Student: The target is large ribosomal subunit protein uL29 from Chloroflexota: MAGNMSEIRRMTDDEIRKAIDDAKRELFNLRFQWSSGQLEDSTRMRKIRKNIARYLTVLRERELAAAVVQEESNAE

The starting binder is this antibody Fv: VH: QVQLKESGPGLVAPSQSLSITCTVSGLSLKRFKINWVRQPPGKGLEWLGMIDGKGETTYNSTLKSRLSISKDNSKSQIFLKMNSLQTIDDARYYCVRQDPFGDTLDYWGQGTLVTVSA VL: QAVVTQESALTTSPGETVTLTCRSSTGAVTAVNFPNWVQEKPDHLFTGLIGAMGSRAPGVPARFSGSLIGDKAALTITGAQTEDEAIYFCALEYNDRWVFGGGTKLTVL

Here is the predicted structure of the unmutated complex.
Amino acid sequence: MAGNMSEIRRMTDDEIRKAIDDAKRELFNLRFQWSSGQLEDSTRMRKIRKNIARYLTVLRERELAAAVVQEESNAE
Amino acid sequence: QVQLKESGPGLVAPSQSLSITCTVSGLSLKRFKINWVRQPPGKGLEWLGMIDGKGETTYNSTLKSRLSISKDNSKSQIFLKMNSLQTIDDARYYCVRQDPFGDTLDYWGQGTLVTVSA
Amino acid sequence: QAVVTQESALTTSPGETVTLTCRSSTGAVTAVNFPNWVQEKPDHLFTGLIGAMGSRAPGVPARFSGSLIGDKAALTITGAQTEDEAIYFCALEYNDRWVFGGGTKLTVL
């Protein structure tokens, strides 16, 4: 669990965005299987959604950090 | 058509136990999480706990010593038991489906009113 | 224990855009909290509107959208209608447990 965030924080923004796209594609396929009755257990869908949320959190933290740096530069 | 309906005792004496049954139709309990939520008169919502498709439970930390959630998949029923009721437990009690597509608390029962009175 | 805070009341008019917000006492609301929005109409009629990542529940009108704005979750009603007059609750998930906000009474005049 804790190692998953550490791994994500070592990724570049482009790597994270690709991982999000890949995860969304897998989630779409699982949703289809679940809706058609082929998949009974939804645990995998929730796990993927949690991972997407973690990826988004790291991207948001980086966006906020970049905004602070820009404001500090402008104030000098 | 998804429906949830709560059935409870209405009136409970202080210090006694509450038992509420949620009967569902239009869904399989093996495929959805069911949550219990209550609303005291004139107040907001308080989450009580959840049972998942596999039968595993999670409870509100402050109430867990008094709560038990179970289910019978074959009867499409979920059960809430709460011990040691006091007047602060007066509320309308709801069972709520959690949809795995968005972890959405989407379908709510009509709720059942429980009053703790001598 | 996390506390989830919402505006107590908001007023809008038919056709206007209104935004309701949902704040967490533990810090910024993020996607890991799976923000949910639930509508209460008389008498005790609850309907889920929005789930995690802004997903709309089946049958919910497209004028309802969920998002993260700044450090809060937000429900935006684009082109409010008189039937949207209701109480709106947000719920945030922490460690597999839900915490509800106090609810926002929306009046549409």

Where do they meet?

Tutor: On a mostly helical surface, where basic R31, R46, R49 and K50 mix with hydrophobic W34, M45, I52 and A53, and a loop carries acidic E40 and D41. Binder residues are marked HC or LC for heavy or light chain and numbered sequentially along each; unmarked residues are the target's. All structures and binding effects here are computed, not measured.

Student: What does HC D99L do in CDR-H3?

Tutor: Predicted binding stays about the same, so the starting design remains our template. Neither side chain touches the target consistently. The light chain gains hydrogen bonds to T57 and R60, perhaps offsetting those lost by the HC F101 backbone.

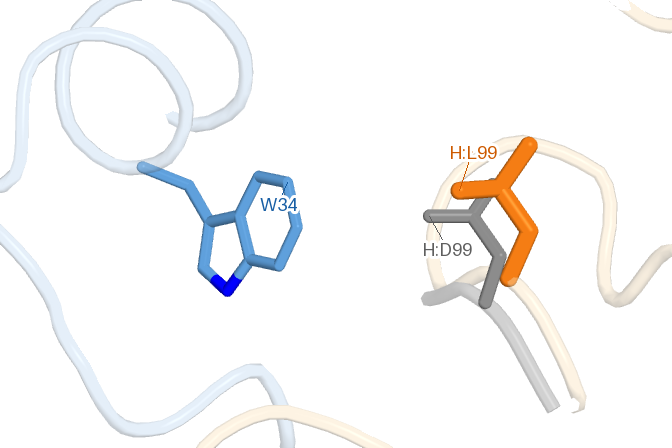
HC D99L is shown with target W34, the old side chain in gray, the new in orange and the target in blue. Here and below, any dashes link polar atoms that lie close in one sampled model; some don't hold up in repeat predictions, and the text doesn't count them.

Student: How about HC R31Y in CDR-H1 with LC V32A in CDR-L1?

Tutor: The pair is predicted to weaken binding greatly. In the template, HC R31 rests on W34 and hydrogen-bonds to its backbone, while LC V32 lies against A53 and R54. The variant cannot be placed reliably, and neither change can be blamed alone.

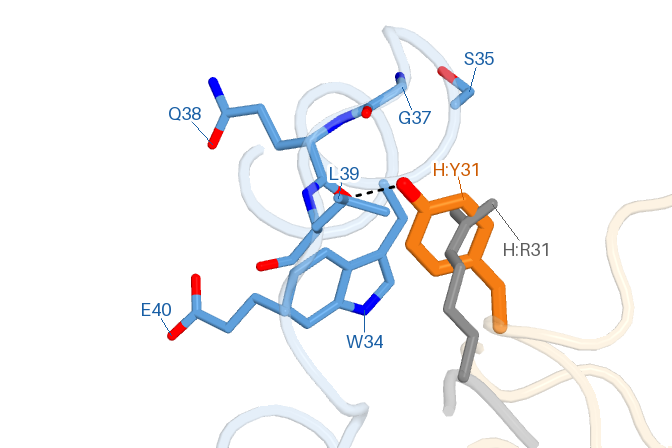
HC R31Y appears with target W34, L39 and E40.

Student: And HC K33I in CDR-H1 with LC E93D in CDR-L3?

Tutor: Together they are predicted to strengthen binding, and both enter the template. HC K33 holds a positive charge near R46, whereas isoleucine packs against that arginine. LC D93, though shorter, keeps the glutamate's salt bridges to R46 and K50. Relief of repulsion is plausible, but the two contributions are not separated.

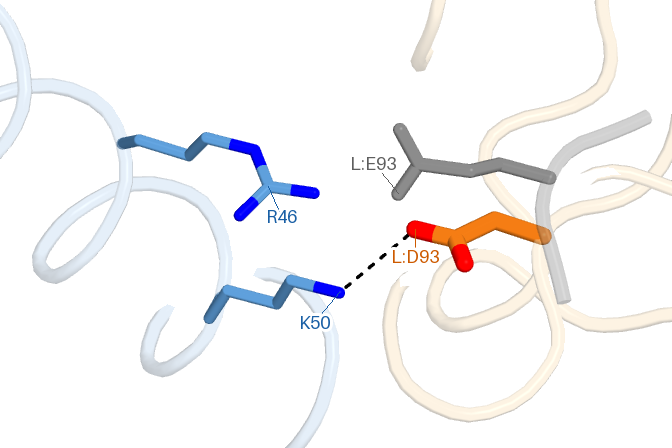
LC E93D is drawn with target R46 and K50.

Student: What happens with HC F101D in CDR-H3?

Tutor: Modelled binding hardly moves, and the template stays. Aspartate still touches target R31 and W34 and adds salt bridges to target R31 and R49. These may compensate for losing the aromatic ring and the contact between LC M53 and I52.

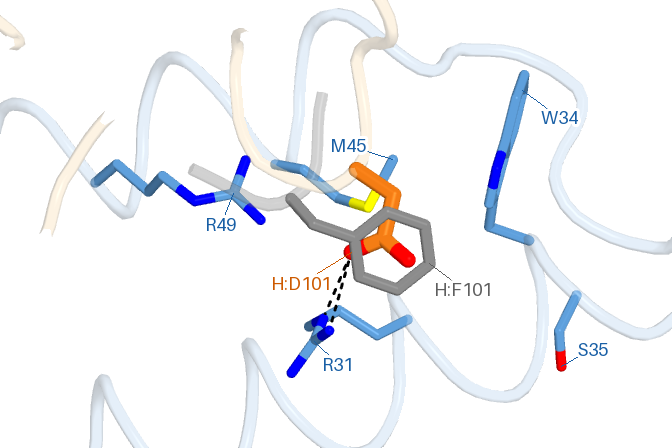
HC F101D is shown with target R31, W34 and R49.

Student: Suppose HC I33K is paired with LC D96Q in CDR-L3?

Tutor: That is predicted to weaken binding sharply, leaving no trustworthy model of the complex. It restores the lysine near R46 and removes an acid that pairs with R46, so either change could make that arginine harder to accommodate.

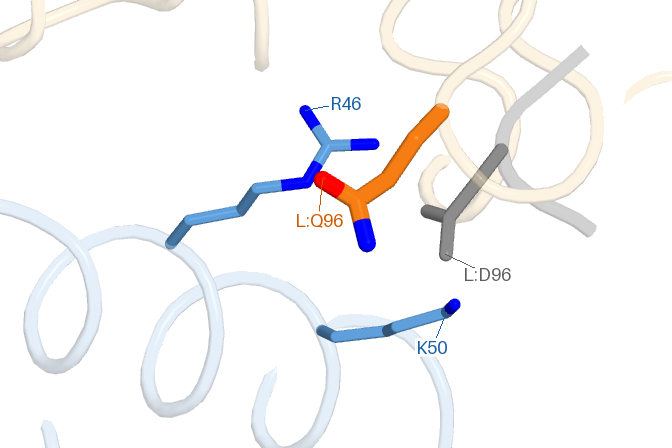
LC D96Q appears with target R46 and K50.

Student: What about HC D103S in CDR-H3?

Tutor: Weaker binding is predicted. The aspartate forms salt bridges with R46 and R49, while serine offers only a hydrogen bond to R49. The bridge from LC D93 to K50 also disappears. A negative charge seems to suit these arginines better than a hydroxyl.

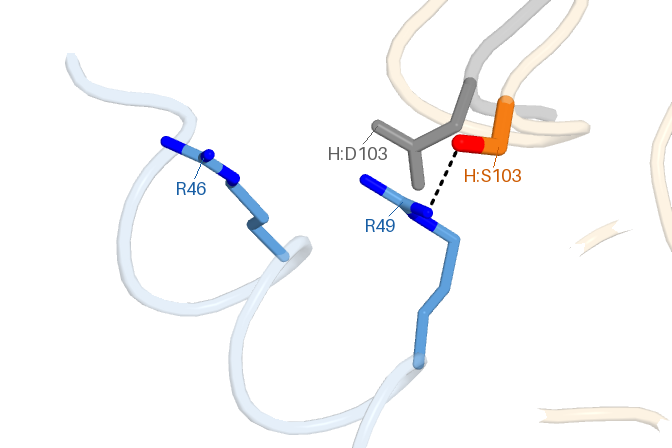
HC D103S is drawn with target R46 and R49.

Student: How does HC F101P fare?

Tutor: It is predicted to weaken binding greatly. Proline touches W34 and M45 and makes backbone hydrogen bonds, but gives up packing against target R31, which phenylalanine and aspartate both provide. Light-chain contacts with I52, A53 and R60 also go, suggesting that the constrained loop shifts the wider fit.

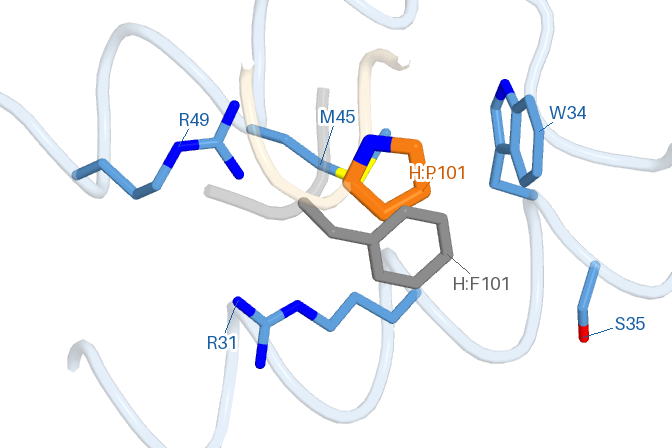
HC F101P is shown with target R31, W34 and M45.

Student: And HC P100S with HC D103G, both in CDR-H3?

Tutor: Predicted binding falls steeply, and the bound arrangement is uncertain. The template's proline nestles against W34, S42 and M45, and its aspartate pairs with R46 and R49. Lost packing, lost charge and a floppier loop could each contribute.

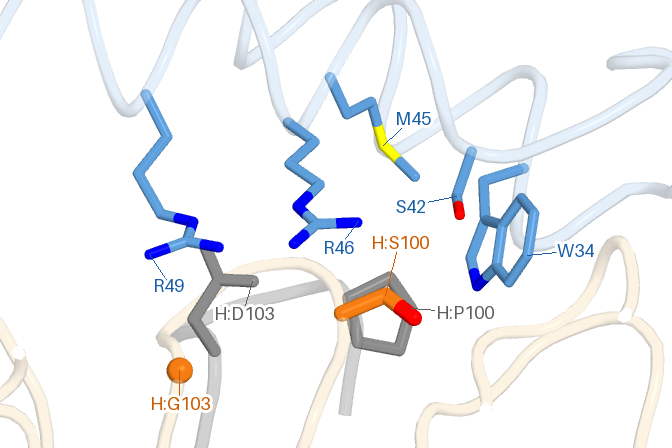
HC P100S and HC D103G appear with target W34, M45, R46 and R49.

Student: What of HC K54H in CDR-H2 with LC F34K in CDR-L1?

Tutor: This variant is predicted to weaken binding severely, with no dependable placement on the target. HC K54 normally forms a salt bridge with D41, which a mostly neutral histidine would struggle to keep. LC F34 lies against R49 and K50, where lysine could be repelled. Either change might be responsible.

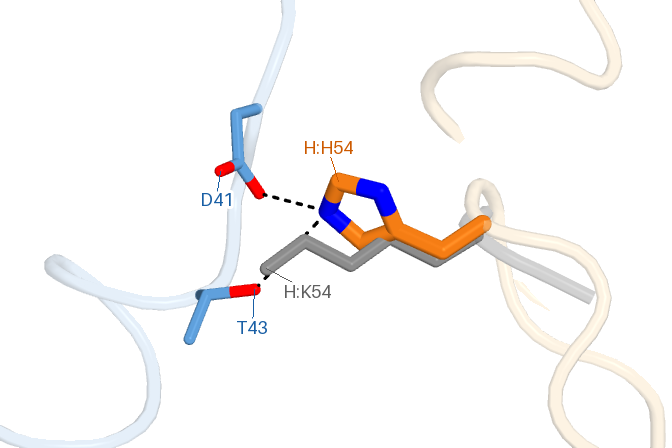
HC K54H is drawn with target D41 and T43.

Student: What does HC Q98K do in CDR-H3?

Tutor: It leaves predicted binding essentially unchanged and is not kept. Glutamine only grazes R46. Lysine brings a like charge close to it, and LC D93 loses its bridge to K50, while HC D103 shifts its packing from R46 to R49. The contacts don't explain why this is tolerated.

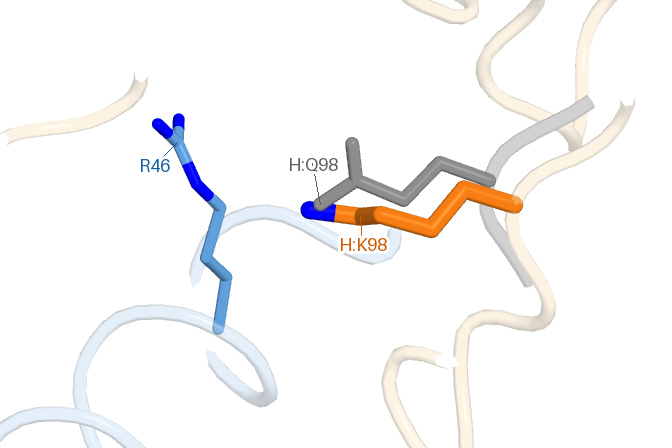
HC Q98K is shown with target R46.

Student: How about LC V32Y?

Tutor: A large loss of binding is predicted. Tyrosine touches A53 and R54 as valine does, but LC T30 loses contact with T57, and LC M53 with A53. The bulky ring may push nearby binder residues off the helix.

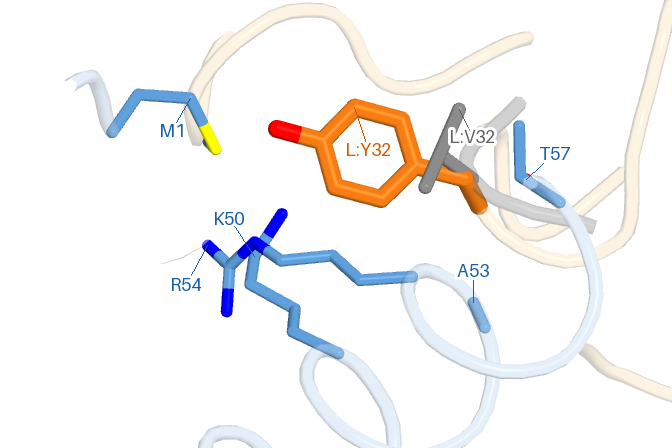
LC V32Y appears with target A53, R54 and T57.

Student: And HC R31E?

Tutor: This change is predicted to weaken binding. Glutamate keeps the packing against W34 and a backbone hydrogen bond to S42. Its side chain cannot donate arginine's hydrogen bond to the W34 backbone, which probably accounts for the loss.

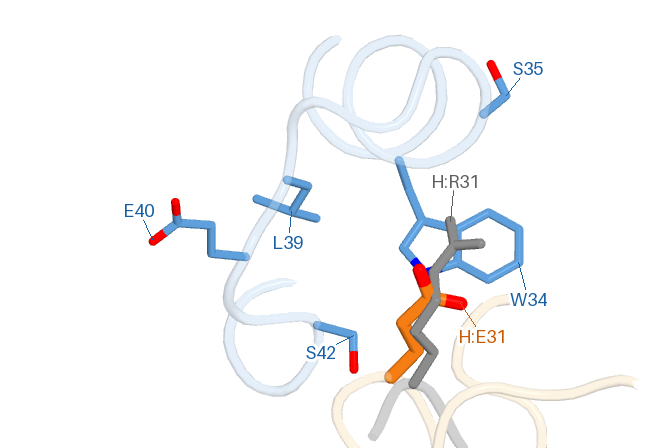
HC R31E is drawn with target W34, E40 and S42.

Student: What happens with LC M53L in CDR-L2?

Tutor: It is predicted to strengthen binding greatly and joins the template. Methionine contacts I52, A53 and L56, whereas leucine sits against R49, I52 and A53. The branched, less flexible side chain may fit this patch more snugly, outweighing a lost hydrogen bond between LC T30 and T57.

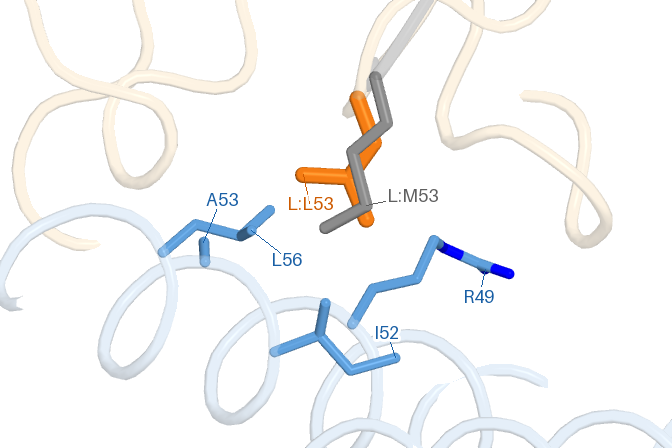
LC M53L is shown with target R49, I52, A53 and L56.

Student: And LC L53Y at the same position?

Tutor: Binding is expected to weaken sharply, so leucine stays. Tyrosine keeps I52, reaches L56 and hydrogen-bonds to the R49 backbone, but leaves A53. Despite gains elsewhere, backbone hydrogen bonds from HC F101 to R49 and LC V32 to K50 vanish. The ring is probably too large to preserve the fit.

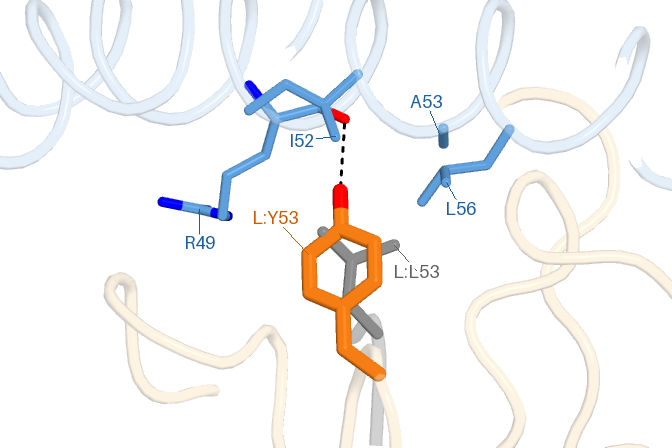
LC L53Y appears with target R49, I52, A53 and L56.

Student: How does HC R31K with LC D96Y fare?

Tutor: Predicted binding holds about level, and the template is unchanged. Lysine preserves arginine's packing against W34 and the hydrogen bond to its backbone. Tyrosine trades the salt bridge to R46 for packing against R46 and K50. Both may be fair substitutes, though opposing effects could cancel.

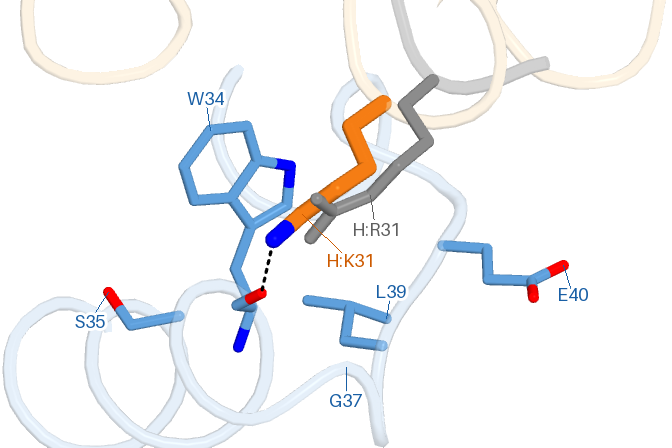
HC R31K is drawn with target W34, L39 and E40.

Student: What about HC D103R with LC F34D?

Tutor: They are predicted to weaken binding greatly, and no reliable complex emerges. Arginine puts a positive charge where an acid pairs with R46 and R49, while aspartate removes the ring lying against R49 and K50. Repulsion and lost packing are both plausible causes.

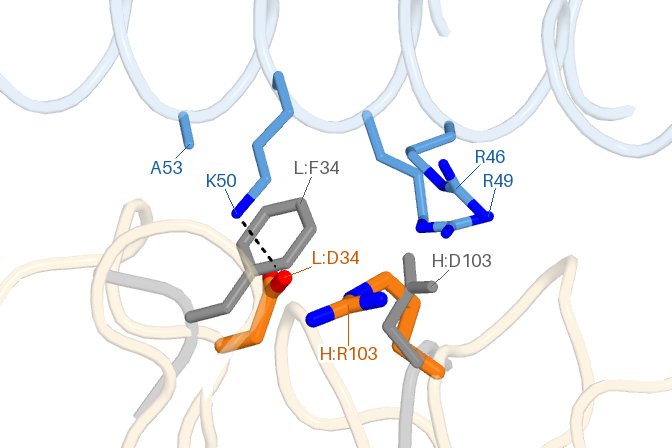
HC D103R and LC F34D are shown with target R46, R49 and K50.

Student: Which design comes out best?

Tutor: The one carrying HC K33I, LC E93D and LC M53L, which has a confidently modelled interface and is predicted to bind far more strongly than the start: VH: QVQLKESGPGLVAPSQSLSITCTVSGLSLKRFIINWVRQPPGKGLEWLGMIDGKGETTYNSTLKSRLSISKDNSKSQIFLKMNSLQTIDDARYYCVRQDPFGDTLDYWGQGTLVTVSA VL: QAVVTQESALTTSPGETVTLTCRSSTGAVTAVNFPNWVQEKPDHLFTGLIGALGSRAPGVPARFSGSLIGDKAALTITGAQTEDEAIYFCALDYNDRWVFGGGTKLTVL

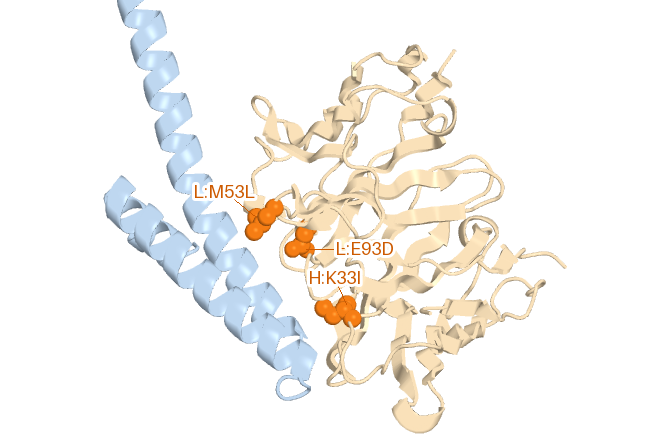
The final complex shows the target in pale blue, the binder in pale orange and the changed side chains as orange spheres.

Student: So what does this target want from a binder?

Tutor: The predictions favor acids facing R46, R49 and K50, most clearly at HC D103, supported by LC D93 and LC D96, although tyrosine may serve at the last. They favor compact hydrophobic side chains around A53, namely LC L53 and LC V32, and HC I33 in combination with LC D93.

At W34, they favor a long hydrogen-bond donor such as HC R31, alongside HC P100 and HC F101, where aspartate is also tolerated. HC K54 opposite D41 and LC F34 against R49 and K50 look worth keeping, though the evidence comes from paired changes.

They argue against tyrosine at LC 32 or LC 53, proline at HC 101, glutamate at HC 31 and losing the acid at HC 103. Added positive charge near the basic patch looks risky, although HC 98 tolerates it.